# Side-chain choices in a nanobody against a TfoX C-terminal domain

The site on this bacterial TfoX C-terminal domain-containing protein mixes hydrocarbon side chains, charged groups and exposed backbone across helices and loops. A binder must cover the nonpolar parts while compensating the polar groups for the water they lose.

Target sequence: MTQRLRDLKGFGPKSEVIFAQVGIHSVAEFMAIDPFDLYKILKQQVKGTGLNSIYAIIGAREGLHWLEVSRTRKTEILLRLDDMGIAPK

Starting nanobody (VHH): QGQLVESGGGLVQPGGSLRLSCADAGSTSNVIFKAWYRQAPGKERELVARIKSDGGTAYADFVKGRFTISRDNAKSTLYLQMNSLKPEDTAMYYCARGEVPEARLRYYWGQGTRVTVSA

A model of the two together, with the target as the first chain:
């Protein structure tokens, strides 16, 4: 019942530090923001944010390992990031 | 910054309907979403539904098509239409908005309106 960000699949204490930097302090807050909007904010504010972060965000929301998200949804995700102007080179 | 104020809660029988409203005059270009959350006694606050500034919606799995989030931007009002209500929907319902004024999320919360689903 008492779920912390670090308890979500693929997250740990470092995830909590990263999300706090952008204003997310709870699972409730994490769940409300669109994963792609959150990724954009992280890219802007957190040095070293890479593509694995969007897979991890989606995975944590859905209870999936980030590698499974990458394996099954990479093309869809990259097209969406490209539409947003933030796809990797 | 205006306060978010929920209304429309009450006592309703299982299978009934309620429409919650949230007056929120604080909407600005920094708002990226508005949302409804709920919290039952002894449980964590949980997302019910979210609507993005572009109109895109998302719902918690437990909603299963029973609830619809909507907004009227001219009235600065957020709505939650709740149909086919069940006893497990009994909770305090909160509206919220998320803003990104300086690339940092800020969350604003209402005081809540109580929904009780009971025979």
């Amino acid at each position: 019942m008492t779920q912390r960000l670090r308890d979500l699949k693929g997250f740990g204490p470092k995830s909590e530090v990263i999300f706090a930097q952008v204003g997310i302090h709870s699972v409730a807050e994490f769940m409300a923001i669109d994963p792609f909007d959150l990724y954009k904010i992280l890219k802007q504010q957190v040095k070293g944010t890479g593509l694995n972060s969007i897979y991890a965000i989606i995975g944590a929301r859905e209870g999936l390992h980030w590698l499974e998200v990458s394996r099954t949804r990479k093309t869809e995700i990259l097209l969406r990031l490209d539409d947003m102007g933030i796809a990797p080179k | 910054q205006g306060q978010l104020v929920e209304s429309g809660g009450g006592l309703v029988q299982p299978g009934g309907s309620l429409r919650l409203s949230c007056a929120d005059a604080g909407s600005t270009s920094n708002v990226i979403f508005k949302a409804w959350y709920r919290q039952a006694p002894g449980k964590e606050r949980e997302l019910v539904a979210r609507i993005k500034s572009d109109g895109g919606t998302a719902y918690a799995d437990f909603v299963k098509g029973r609830f619809t989030i909507s907004r009227d931007n001219a009235k600065s009002t957020l709505y939650l239409q709740m149909n086919s209500l069940k006893p497990e929907d009994t909770a305090m319902y909160y509206c919220a908005r998320g803003e990104v004024p300086e690339a940092r999320l800020r969350y604003y919360w209402g005081q809540g309106t109580r929904v009780t689903v009971s025979a």

All complexes here are computer models, and the binding outcomes are predicted from them rather than measured. Numbering is sequential along each chain, not by an antibody scheme, and residues belong to the binder unless assigned to the target.

## 1. K52D

K52, in CDR2, forms salt bridges with target D34 and D37 and lies near target R80. Once K52D is in the sequence, predicted affinity is far lower, and the starting design remains the current lead.

The mutant has no reliable docking position. A carboxylate facing the target's aspartates probably turns attraction into repulsion.

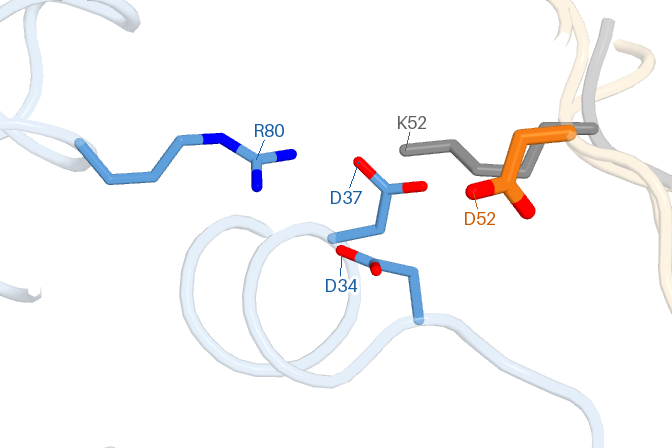
K52D beside target D34, D37 and R80, with the old side chain gray, the new one orange and target residues blue. Only one of the repeated predictions is pictured each time, with dashes for its possible hydrogen bonds; some don't hold up in repeat predictions, and the text doesn't count them.

## 2. I32V and L105Y

I32, in CDR1, rests on target I33. L105, in CDR3, lies against target I24, I33 and I41 and makes a backbone-to-backbone hydrogen bond with target V22. This mutant is predicted to perform far worse than the current lead.

No convincing complex forms. Tyrosine may be too bulky and polar for the isoleucine cluster, although shortening residue 32 could also contribute.

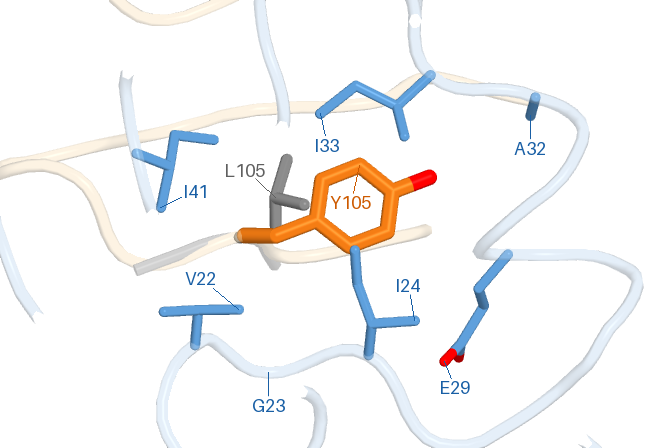
L105Y among target V22, I24, I33 and I41.

## 3. R104I and Y107F

In CDR3, R104 hydrogen-bonds to the backbone of target A20 and Q21 and touches target V22 and G23. Y107 lies on target E29 and bonds to its backbone. Introduced together, R104I and Y107F improve predicted binding, and both are carried forward.

Those hydrogen bonds disappear, but I104 still meets target V22, and F107 target E29. A103 gains contact with target Q44, while L105 loses target I41. The polar groups may not have repaid the cost of shedding water, though neither substitution can be credited alone.

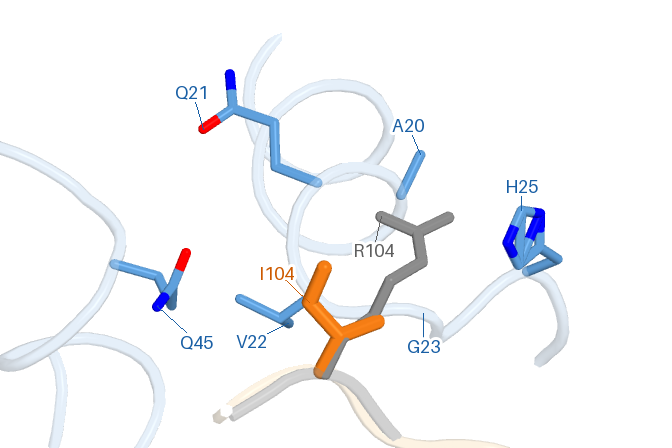
R104I near target A20, Q21, V22 and G23.

## 4. K52H, I104Y and F107N

K52 pairs with the target aspartates, I104 touches target V22, and F107 covers target E29. These substitutions leave the nanobody a much weaker predicted binder.

Its placement is uncertain. Losing both a dependable positive charge and the ring at 107 is a plausible cause.

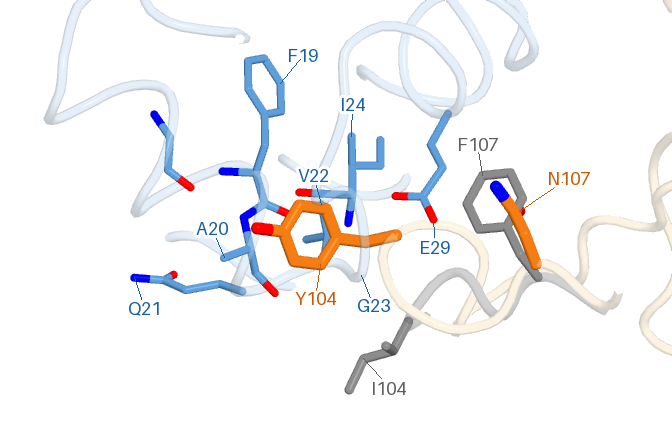
I104Y and F107N near target V22 and E29, with the mutant laid onto the earlier design's pose.

## 5. L105N

L105 now contacts target I24 and I33 and keeps its backbone bond to target V22. Modeling suggests that L105N greatly loosens binding relative to the current lead.

No trustworthy pose emerges. Asparagine is close to leucine in size, so its polar amide is the likely mismatch with this hydrocarbon patch.

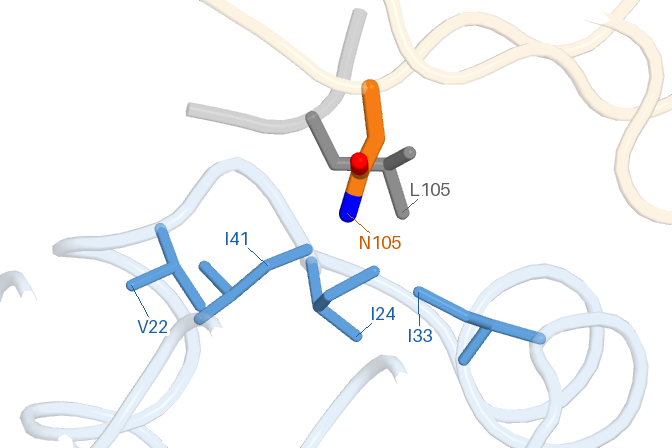
L105N beside target V22, I24, I33 and I41.

## 6. G98V, V100L and A103G

Within CDR3, G98 has no persistent target contact, V100 touches target I41, and A103 meets target Q44 and Q45. With these substitutions in place, expected affinity is higher, and the mutant becomes the current lead.

V98 makes no steady contact, L100 keeps target I41, and G103 only grazes the surface. L105 adds target G23 and I41, framework E44 reaches target Q3, and I32 leaves target I33. The loop may seat better as a whole, but individual contributions are unresolved.

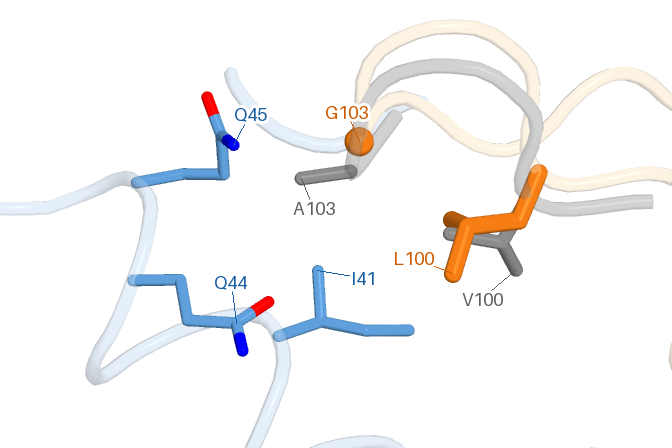
A103G and V100L near target I41, Q44 and Q45.

## 7. E99D

E99, in CDR3, has no lasting contact with the target. The E99D mutant is predicted to perform on par with the current lead and is not adopted.

D99 also lacks a target partner, which probably explains the tolerance, although framework L47 loses contact with target M31.

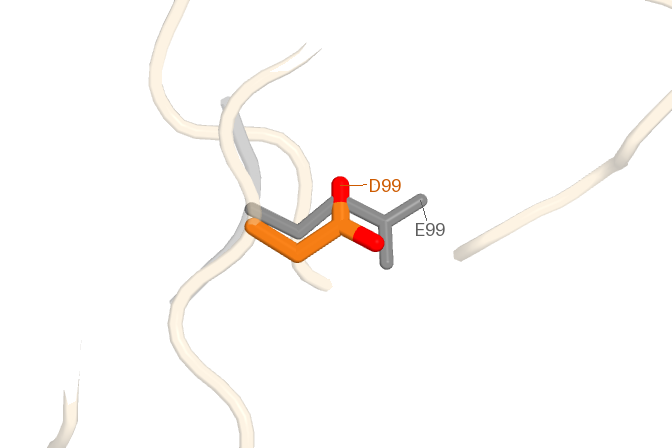
E99D, with no target residue close enough to be drawn.

## 8. K52N, I104N and F107S

K52 bridges to target D34 and D37, while I104 and F107 rest on target V22 and E29, respectively. Introduced into this binder, the substitutions severely impair predicted binding.

The model cannot settle on an orientation. Small, neutral polar groups presumably replace neither the charge nor the nonpolar surface.

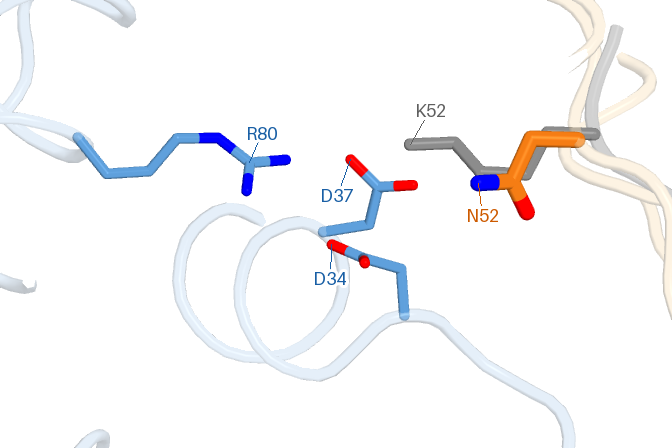
K52N beside target D34, D37 and R80.

## 9. F33H

F33, in CDR1, sits against target A32 and I33. F33H makes the nanobody a far weaker binder in the prediction.

H33 keeps target I33 and hydrogen-bonds to the backbone of target A32, but R50 loses its own bond there. F107 gains target I24, whereas L47 loses target M31 and L105 loses target I33. The new hydrogen bond seems a poor exchange for nonpolar packing.

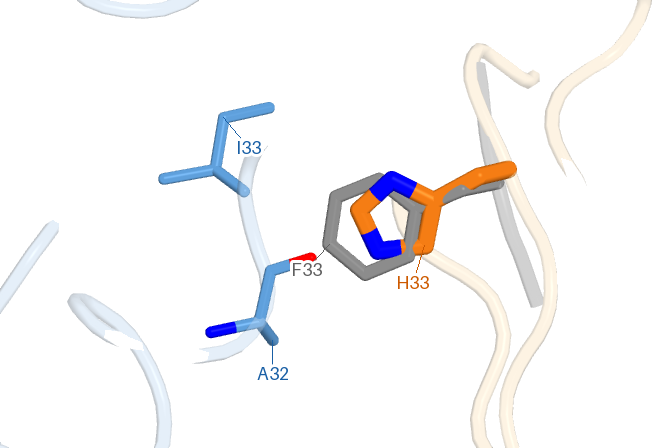
F33H beside target A32 and I33.

## 10. F33W, K52Y and I104F

F33 contacts target A32 and I33, K52 the target aspartates, and I104 target V22. The calculation suggests that these substitutions sharply loosen binding.

No dependable arrangement is found. Removing the lysine's charge may suffice, and the larger rings could add crowding.

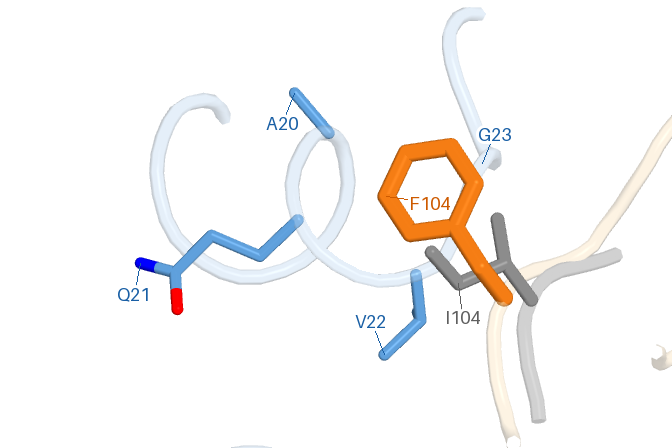
I104F near target A20, Q21, V22 and G23.

## 11. F33L

The ring of F33 covers target A32 and I33. Once F33L is in the sequence, computed affinity is higher, making this the current lead.

L33 keeps both contacts. E44 trades contact with target Q3 for a hydrogen bond to target T2, and I104 reaches target Q45. R50 loses its backbone bond to target A32 and, in this model, pairs with target D34. A smaller side chain that stays nonpolar, unlike histidine, may let the surfaces settle together.

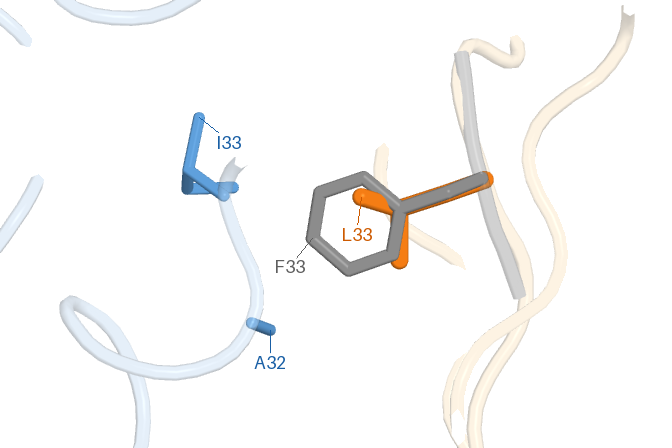
F33L beside target A32 and I33.

## 12. R50S, G103E and L105M

R50, in CDR2, forms a salt bridge with target D34, G103 skims target I41 and Q45, and L105 occupies the target's isoleucine cluster. Against the target, this mutant is expected to perform far worse than the current lead.

S50 merely brushes target A32. E103 contacts target Q45, while I104 loses target V22 and Q45. M105 preserves the backbone bond and cluster contacts, so the lost salt bridge and disturbed I104 are likelier causes, though neither is isolated.

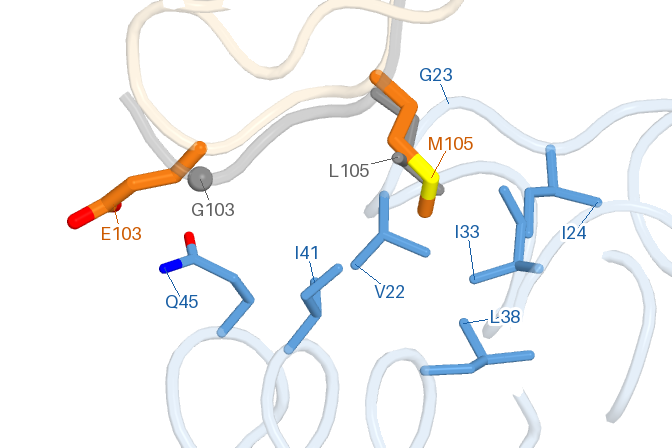
L105M and G103E near target V22, I24, I33, I41 and Q45.

## 13. I104R and R106K

I104 touches target V22 and Q45, whereas R106, also in CDR3, has no regular target partner. Together, I104R and R106K have essentially no effect on predicted binding, and the current lead stands.

R104 regains its backbone bonds to target A20 and Q21 and lies on target V22 and G23, while K106 remains unengaged. Polar and nonpolar contacts appear roughly interchangeable at 104, which cautions against crediting R104I for mutant 3.

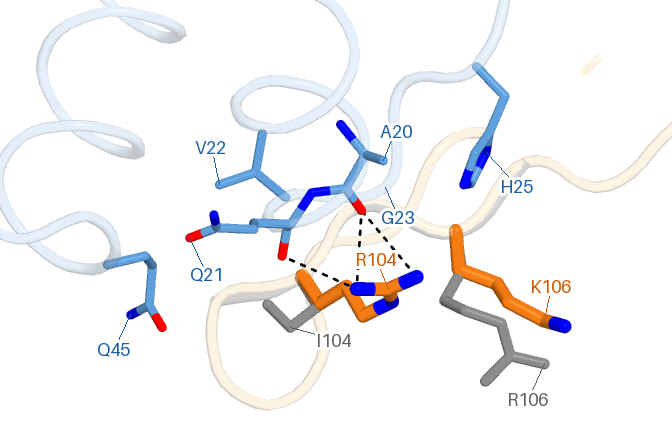
I104R and R106K with target A20, Q21, V22, G23 and Q45.

## 14. L33F and F107L

L33 meets target A32 and I33, and F107 lies on target E29. The pair leaves a much weaker predicted binder.

The complex is poorly defined. Because mutant 6 docks with F33 and differs only at 107, the collapse points to F107L. Leucine may lack the flat surface needed there.

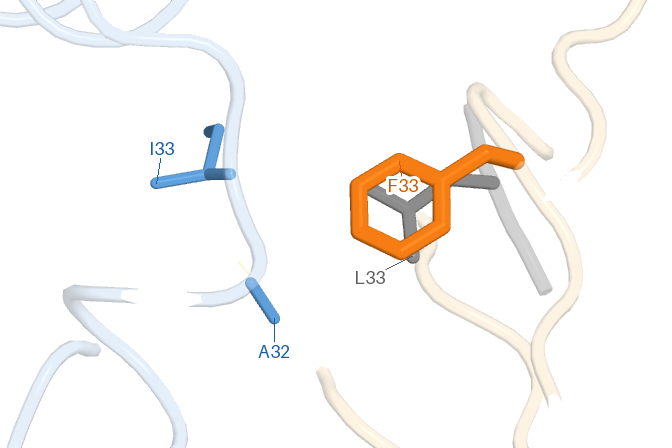
L33F beside target A32 and I33.

## 15. K52H

K52 holds salt bridges to target D34 and D37. The modeled complex suggests that K52H greatly loosens binding.

H52 scarcely reaches either aspartate. L33 loses target A32 and I33, and L47 loses target M31. R50 regains its bond to target A32 but approaches the like-charged target R61. Histidine, shorter and mostly neutral, apparently cannot anchor this region.

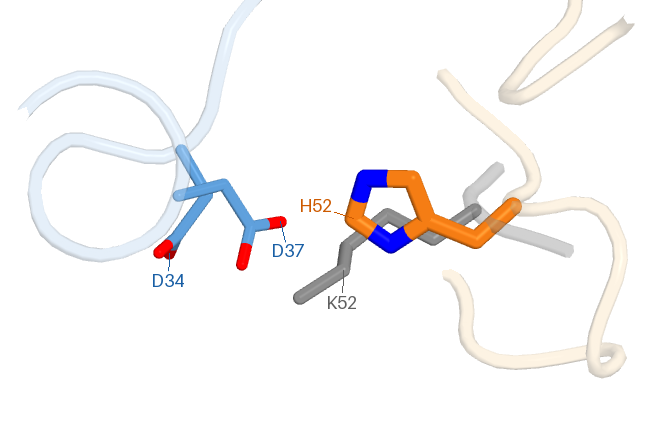
K52H beside target D34 and D37.

## 16. K52F, V98Y and F107Y

K52 engages the target aspartates, V98 lightly brushes target I33, and F107 covers target E29. Once these substitutions are present, predicted affinity is far lower.

No credible binding mode results. Tyrosine at 107 is accommodated in the starting design, so suspicion falls mainly on the lost charge and possibly on bulk at 98.

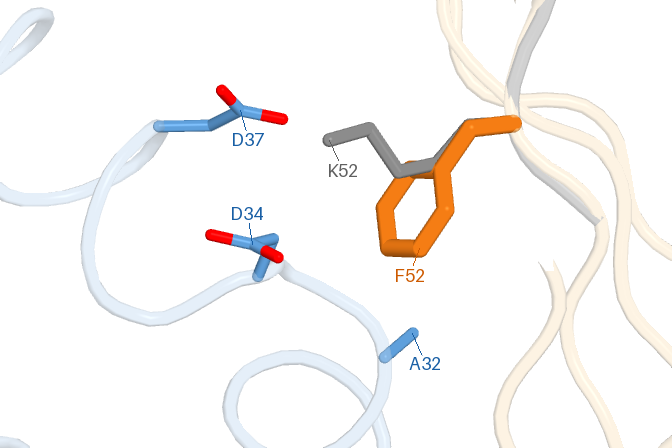
K52F near target A32, D34 and D37, with the mutant laid onto the earlier design's pose.

## What this target wants from a binder

Mutant 11 is the best overall and is predicted to bind far better than the start, with a confidently modeled interface. It carries F33L, G98V, V100L, A103G, R104I and Y107F.

Final sequence: QGQLVESGGGLVQPGGSLRLSCADAGSTSNVILKAWYRQAPGKERELVARIKSDGGTAYADFVKGRFTISRDNAKSTLYLQMNSLKPEDTAMYYCARVELPEGILRFYWGQGTRVTVSA

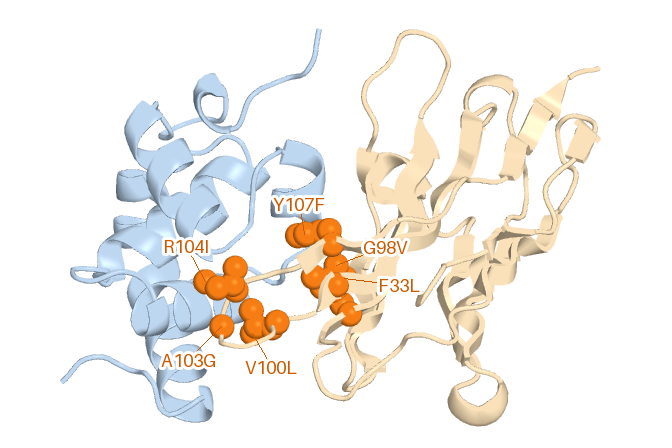
The final complex, with the target pale blue, the binder pale orange and side chains that differ from the start as orange spheres.

The predictions favor positive charge beside a closely fitted nonpolar surface. Lysine at 52 reaches target D34 and D37, supported by R50. Leucine at 105 covers target I24, I33 and I41 while bonding to the backbone of target V22, and L100 adds contact with target I41. Position 33 does best with leucine, and 107 appears to need an aromatic ring. Framework Y37, E44 and L47 complete the interface at target A28, T2 and M31/A32, respectively, though their preferences are untested.

The models allow isoleucine or arginine at 104 and conservative changes at 99 and 106. They disfavor neutralizing or reversing the charge at 52, placing polar side chains at 33 or 105, and removing the ring at 107.